# Tuning an antibody against a DUF1311 protein

The target is a DUF1311 domain-containing protein from Undibacterium.

Target sequence: MTALLTFISGAALAATSNADCSDRKNTIDITNCMMEKLDAKEVKLRKYLAAAQKQEKQTGGNDEELIETQKIWENYMRKHCGYLYSREPGSARYTESAECQLRLYDERIKEIWLAYLTYSDSTPPVLPDPKD

Starting antibody Fv, numbered sequentially along each chain: VH: DVQLQESGPSLVKPSQTLSLTCSVTGDSLKDDYLSWIRKFPGNRLEYMGFVDDDGGAYYNPSLKSRISITRDTSKNQYYLDLNSVTTEDTATYYCANDDPLYWGQGTLVTVSA VL: DIVLTQSPATLSVTPGNSVSLSCRASQSKFAYYHWYQQKSHESPRLLIKYDPDQSSGIPSRFSGSGSGTDFTLSINSVETEDFGMYFCQQDYFLKVTFGGGTKLEIK

A model of the two together, with the target as the first chain:
């Protein structure tokens, strides 16, 4: 029972989301691999953001400000990674944009975790350290 | 600059295979996609799929059992094969490259008994 | 699959006036959007590459905007050469979808 739960849950998702895509044979297969990673990062960001909103409500914070910062961050990612997409000819635009988004997702998830989901003392975090 | 030109039959009978060629001249497509797009009567556009210079291909799921897009790099030619056509496949067919930024002039294919 | 709904289907305008054409996506996936113009008897022409960026050689009166699922092509001070069909296109990592189009015609 215990070993089965370990195999099925977060380890499988983390392995899928962190799989290196550079070993694929062509740009389309690399891009499909990166799409899977982006989908996983989006799910993870939603999870950490929801937990941060809950913490803000429970501690008397302002979760509306958190949501505003998320909207600004989403705009930043769209503009920055969109520029990398638009300046690349051909299929390289997809890999350049996807790498940009993957980096920004990881940085944003980590920032949300540090700011909202940890404590200044030895209390365990609300969610695990996202790492990468 | 890249120039694209579609060629092939203008009339195909139902149940036959529609085969078109896209000839590419000017700048190279080696680092880019070649796509096929069609415009139906009534001005609706449908993206059919592409082939990449590294051998990969993508097909619109609505067509996946009937469509093949291939290339001959030695001739700078790209091919569209659409099997088992019906009158619903009557359209102007375009090949296109880049975003696409470059489009062929289009070729009208009528599927009629 | 993603559906792009363009509205209005037809837009009648007097030259000199400004217009906005709408494109709505059925899903809020983060994707790149393009706008194309097609005049009678011509092939489509790229106007806006992804959200806001104009393609090279496109008049400054064309602009794109939008976010989430709602995107707009704006034409400031329509000229007689602008009449024709306008299509939005979504690019979601190689999966390309076109909208149904908006016909821009003289009033």

All structures and outcomes here come from a structural model, so they are plausible predictions that no measurement has confirmed.

## The light-chain loops and the heavy-chain rim

What happens when heavy-chain D54Y joins light-chain F30Y, Y50H and F93L? Heavy-chain Asp54 hydrogen-bonds to target Thr27. In the light chain, Phe30 rests on target Met77, Arg78 and Gln101, Tyr50 on target Gly82 and Tyr85, and Phe93 among target Thr31, Met35, Leu38, Tyr94 and Ala98.

The variant scores below the baseline, the best design so far. Positions 54 and 50 lose steady contact and Leu93 keeps only target Met35, although Tyr30 gains a hydrogen bond to target Glu74. The lost packing and polar bonds probably outweigh that gain.

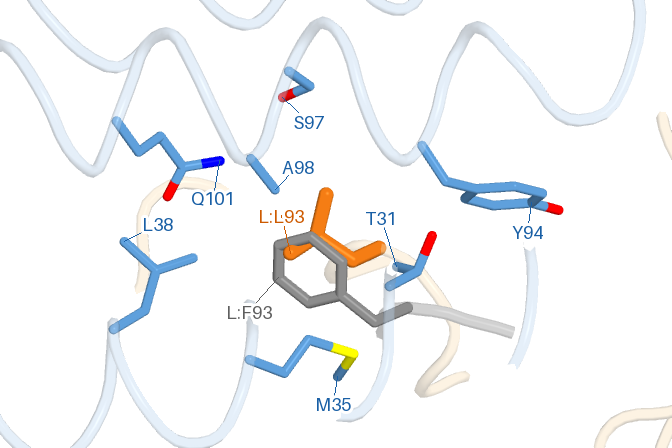
Light-chain F93L near target Met35, Leu38 and Tyr94, with the old side chain gray, the new one orange and the target blue. Throughout, dashed lines are the polar contacts of just the one model drawn; a bond that most other predictions lack is treated as absent in the text.

How does heavy-chain D31S fare with light-chain L94I? Asp31 grazes target Gly90, while Leu94 lies against target Ile28, Thr31 and Tyr94.

Predicted affinity hardly moves, so the baseline stays. Ser31 meets target Pro89 and Ile94 gives up target Thr31, small changes that may cancel.

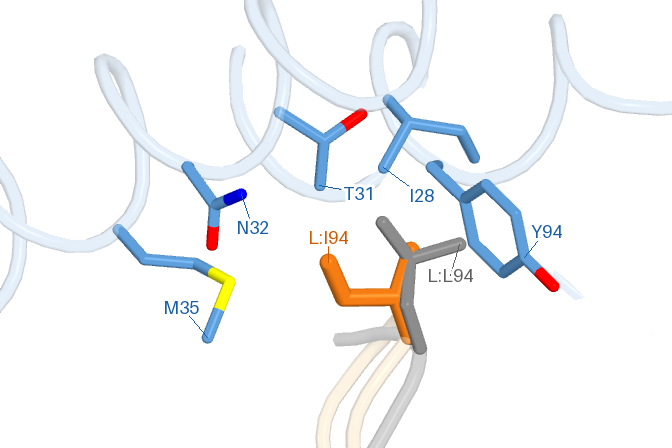
Light-chain L94I beside target Ile28, Thr31 and Tyr94.

What about heavy-chain Y33F and D99E with light-chain Y32D and L94P? Heavy-chain Tyr33 touches target Gly90, Ser91 and Tyr94, and Asp99 forms a salt bridge with target Arg93. Light-chain Tyr32 lies on target Gly82 and Tyr85, and Leu94 by target Ile28.

This set is expected to reduce affinity sharply. The antibody has no reliable placement, so contacts cannot show which mutation is responsible.

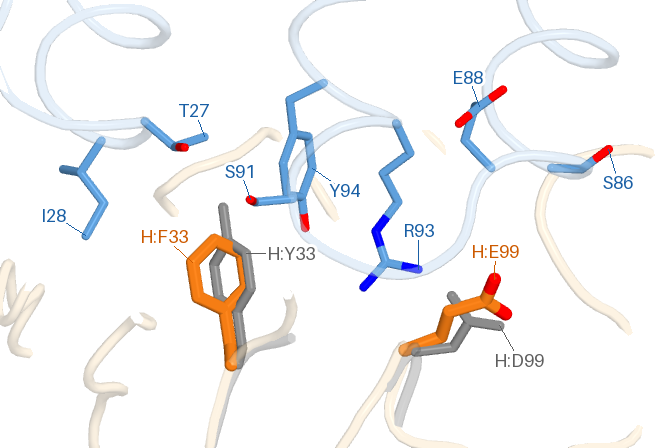
Heavy-chain Y33F and D99E, laid onto the earlier pose, near target Ser91, Arg93 and Tyr94.

What if light-chain L94I is paired with heavy-chain D31E? Again, Leu94 starts against target Ile28, Thr31 and Tyr94, and Asp31 just reaches target Gly90.

The pair scores level with the baseline and is not kept. Glu31 finds no lasting partner, while Ile94 adds target Met35. Either branched hydrophobic residue seems to suit this patch.

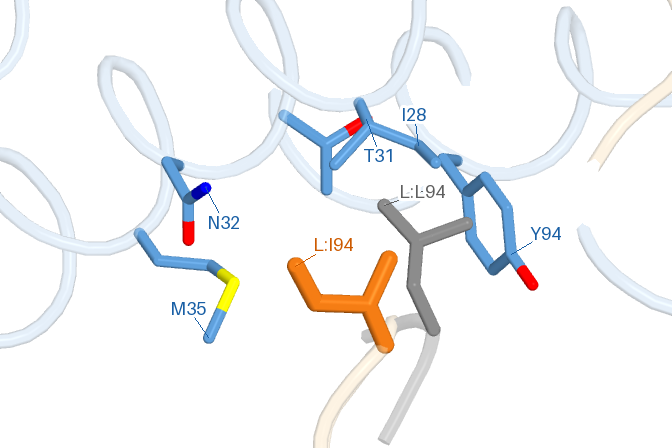
Light-chain L94I among target Ile28, Thr31, Met35 and Tyr94.

## Around target Tyr85 and Tyr94

What does heavy-chain Y33S do alone? It removes the ring that touches target Gly90, Ser91 and Tyr94.

It is expected neither to help nor to hurt, and the baseline stands. Ser33 only brushes target Gly90, suggesting that the ring contributes little despite its contacts.

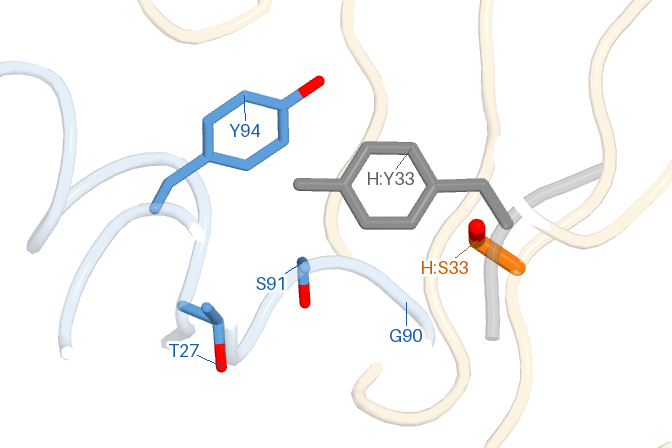
Heavy-chain Y33S near target Gly90, Ser91 and Tyr94.

And light-chain Y32K alone? Tyr32 lays its ring on target Gly82 and Tyr85 and hydrogen-bonds to target Ser97 and Gln101.

The variant scores far below the baseline, with no dependable pose. A flexible, charged lysine probably cannot replace that combination of packing and hydrogen bonding, and burying its charge would be costly.

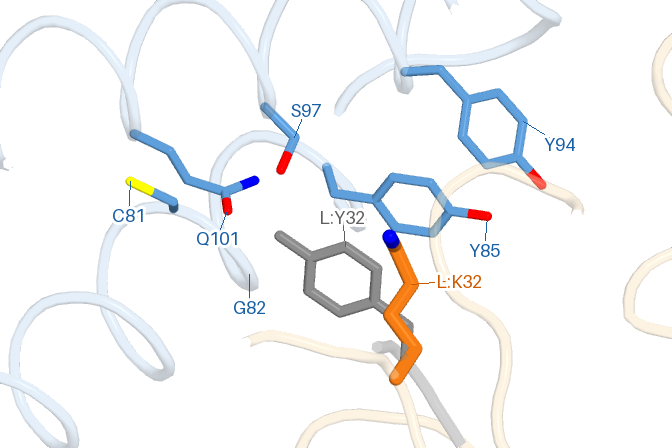
Light-chain Y32K among target Gly82, Tyr85, Ser97 and Gln101.

How does the longer acid in light-chain D91E fare? Asp91 hydrogen-bonds to target Tyr85 and Tyr94.

Expected affinity is about the same, so aspartate stays. Glu91 keeps only the bond to target Tyr85, which suggests the other is dispensable.

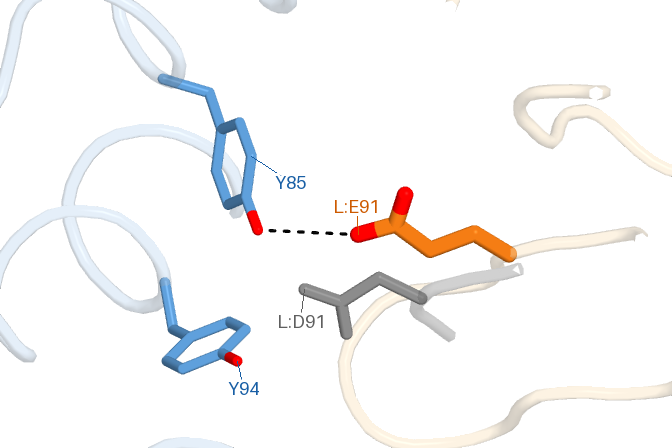
Light-chain D91E beside target Tyr85 and Tyr94.

What follows from light-chain D91I with heavy-chain D99E? Asp91 bonds to those two target tyrosines, and Asp99 pairs with target Arg93.

Together they are expected to hurt. Ile91 scarcely reaches target Tyr85, Glu99 loses the salt bridge, and the pose shifts, parting heavy-chain Asp54 from target Asn26 and Thr27. Isoleucine's side chain cannot hydrogen-bond, which may contribute, but neither mutation is tested alone.

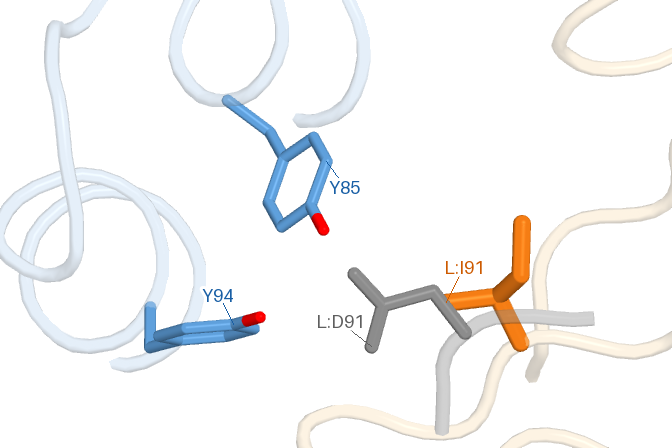
Light-chain D91I beside target Tyr85 and Tyr94.

How does heavy-chain D54Y combine with light-chain F30Y, Y32N and D91N? Asp54 bonds to target Thr27, Phe30 leans on target Met77 and Arg78, Tyr32 bonds to target Ser97 and Gln101, and Asp91 to target Tyr85 and Tyr94.

The combination scores below the baseline. Tyr30 settles around target Gly82 and Asn32 still touches target Tyr85, but the hydrogen bonds from positions 54, 32 and 91 disappear. Their joint loss is a likely cause.

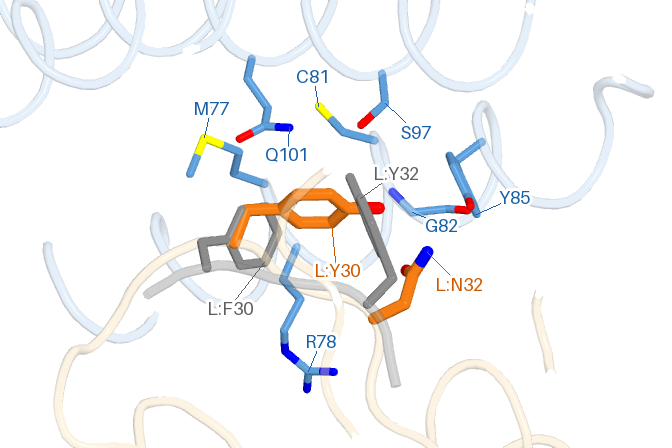
Light-chain F30Y and Y32N near target Arg78, Gly82, Tyr85 and Gln101.

What does light-chain V96R do? Valine here has no lasting contact with the target.

The mutation is expected to enhance affinity and enters the baseline. Arg96 hydrogen-bonds to target Tyr94, and light-chain Tyr32 gains contacts with target Arg78 and Gly82. These gains apparently outweigh a positive charge near target Arg93 and several losses, including the salt bridge from heavy-chain Asp99. Arginine's length seems to bring a new partner within reach.

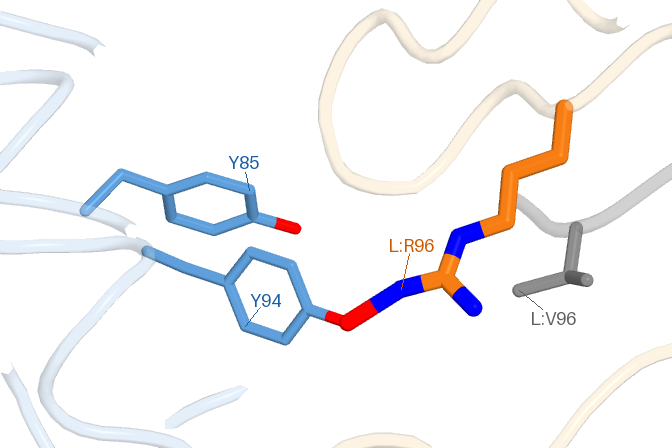
Light-chain V96R beside target Tyr85 and Tyr94.

## The first light-chain loop and the second heavy-chain loop

What comes of heavy-chain G56Y with light-chain F30E? Gly56 skims target Ile28, while Phe30 covers target Met77, Arg78 and Gln101.

This pair is expected to reduce affinity. Tyr56 meets target Asn26, and Glu30 forms a salt bridge with target Arg78 but also sits near target Glu74. Repulsion between the acids may offset the bridge, though replacing a flexible glycine could matter too.

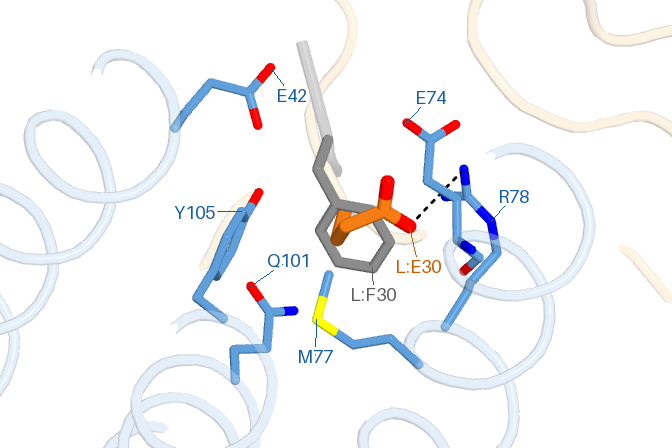
Light-chain F30E near target Glu74, Met77 and Arg78.

What about light-chain F30A with L94I? Phe30 covers the same patch, and Leu94 now touches target Ile28, Thr31, Asn32 and Met35.

The variant scores above the baseline, and both mutations carry forward. Ala30 sits against target Leu38 and Tyr105, and Ile94 against target Thr31 and Met35. Light-chain Ser28 gains a bond to target Glu42, and light-chain Ser67, in the framework, reaches target Lys71 and Glu74. Since earlier pairs containing L94I are neutral, the small alanine may be letting its loop settle differently, but no trial isolates it.

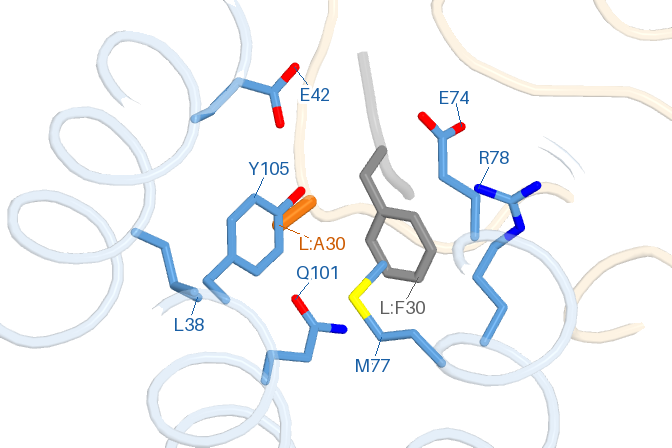
Light-chain F30A near target Leu38, Met77, Arg78 and Tyr105.

How does heavy-chain D53E fare? Asp53 makes only glancing contact with target Gly90 and Ser91.

It scores about even with the baseline and is left out. Glu53 rests on target Gly90 and hydrogen-bonds to the backbone and side chain of target Ser91. Such bonds may merely replace those made with water.

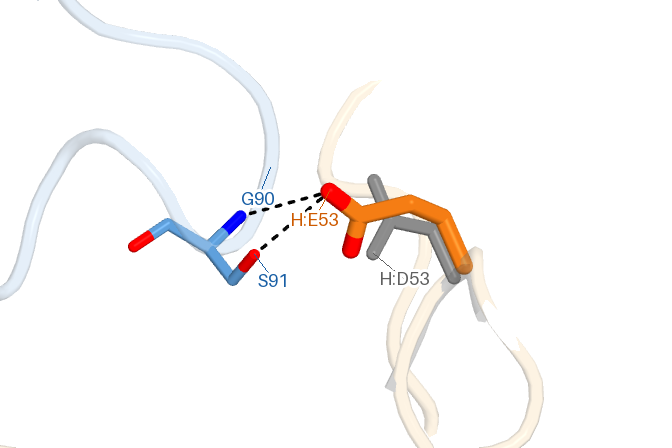
Heavy-chain D53E beside target Gly90 and Ser91.

What does a larger ring do in light-chain Y32W? Tyr32 now nestles among target Arg78, Cys81, Gly82 and Tyr85, bonding to the target backbone and to target Ser97 and Gln101.

Tryptophan is expected to hurt. It touches target Gly82 and bonds to the backbone of target Arg78, but tyrosine's hydrogen bonds are gone, and light-chain Ser28 and Ala30 lose contacts too. The bulkier ring probably unsettles the loop.

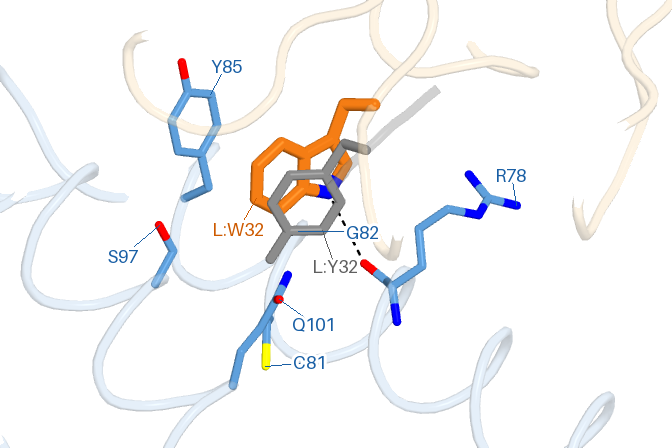
Light-chain Y32W among target Arg78, Gly82, Ser97 and Gln101.

## The edges and centre of the interface

What happens with heavy-chain Y33S, G56D and Y58A plus light-chain D53Q? Heavy-chain Tyr33 rests on target Tyr94, while Gly56 and Tyr58 graze target Ile28. Light-chain Asp53 forms a salt bridge with target Lys79.

The set is expected to help and becomes the baseline. Ser33 hydrogen-bonds to target Tyr94, Asp56 meets target Asn26 and Ala58 fits against target Ile28, while Gln53 gives up the bridge. Trimming two rings may let the heavy chain sit more snugly, but Y33S alone is neutral in the starting design, and no single mutation can claim the gain.

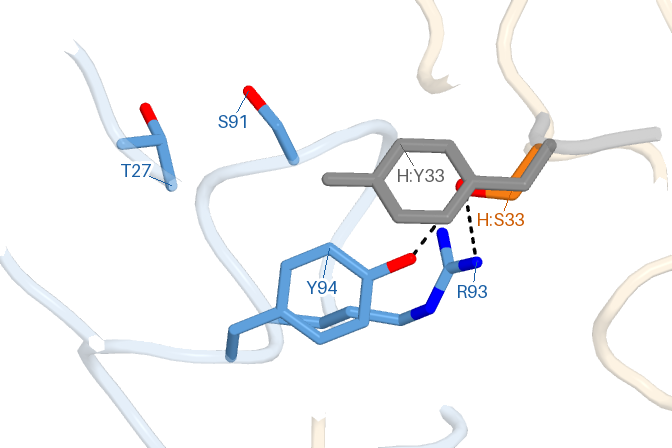
Heavy-chain Y33S near target Ser91, Arg93 and Tyr94.

How does heavy-chain D31S combine with light-chain Y32Q, D91E and I94L? Asp31 shares a backbone hydrogen bond with target Gly90, Tyr32 holds its network around target Gly82, Asp91 bonds to target Tyr85, and Ile94 lies along target Ile28, Thr31, Asn32 and Met35.

Little change in affinity is expected, and the baseline remains. Ser31 loses contact and Leu94 covers much the same patch. Gln32 keeps the packing on target Gly82 and Tyr85 and a backbone bond, while Glu91 adds a salt bridge with target Arg93. Glutamine may partly mimic tyrosine, with the bridge making up the difference.

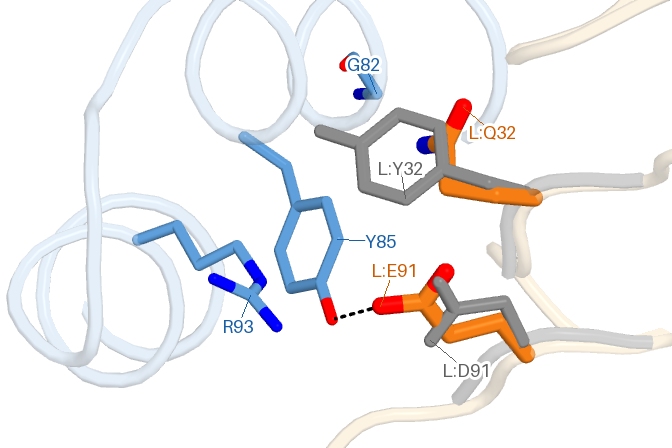
Light-chain Y32Q and D91E near target Gly82, Tyr85 and Arg93, with the old binder laid onto the new pose.

What about light-chain S28E, D51P, Q53Y and Y92E? Ser28 bonds to target Glu42 and Arg46, Asp51 brushes target Arg78, and Gln53 brushes target Lys79. Tyr92 both lies against and bonds to target Met35 and Asp39.

This variant scores far below the baseline. The pose shifts, with Tyr53 meeting target Tyr83 and Ser86, Pro51 and Glu92 lacking steady partners, and Glu28 landing near target Glu74. Adding acids beside an acidic surface and removing the Tyr92 ring are plausible causes, and proline may also strain its loop.

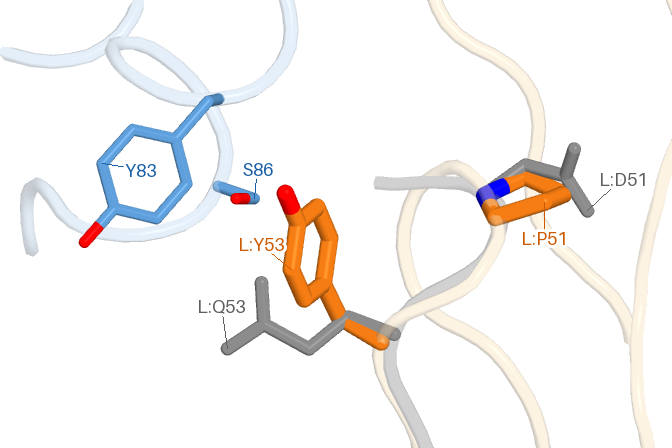
Light-chain Q53Y and D51P with target Tyr83 and Ser86, the old binder laid onto the new pose.

## The whole interface

The best design scores far above the start and has a confidently predicted interface. It carries heavy-chain Y33S, G56D and Y58A and light-chain F30A, D53Q, L94I and V96R.

Its sequence: VH: DVQLQESGPSLVKPSQTLSLTCSVTGDSLKDDSLSWIRKFPGNRLEYMGFVDDDGDAAYNPSLKSRISITRDTSKNQYYLDLNSVTTEDTATYYCANDDPLYWGQGTLVTVSA VL: DIVLTQSPATLSVTPGNSVSLSCRASQSKAAYYHWYQQKSHESPRLLIKYDPQQSSGIPSRFSGSGSGTDFTLSINSVETEDFGMYFCQQDYFIKRTFGGGTKLEIK

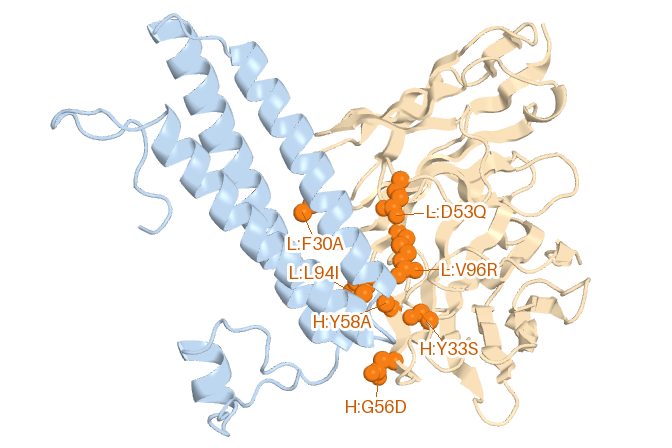
The final complex, with the target pale blue, the binder pale orange and the side chains that differ from the start as orange spheres.

What does this target want from a binder? The predictions favor light-chain aromatics against its helices. Tyr32 has the clearest support, combining packing around target Gly82 with bonds to target Ser97 and Gln101. Of its replacements, only glutamine is tolerated, and that alongside other mutations. Light-chain Tyr92 and Phe93 cover the area around target Met35, though they are changed only in combinations.

Elsewhere on the light chain, the predictions favor serine at 28, a small residue at 30, an acid at 91 facing target Tyr85, and leucine or isoleucine at 94. Arginine at 96 is expected to help, although it shows no steady contact in the final complex. On the heavy chain, they favor small residues at 33 and 58 together with Asp56, while Asp53 bonds to target Ser91 and Asp98 pairs with target Arg93.

The predictions argue against a charge or tryptophan at light-chain 32 and, less directly, against acids near target Glu74, isoleucine at light-chain 91 and tyrosine at heavy-chain 54.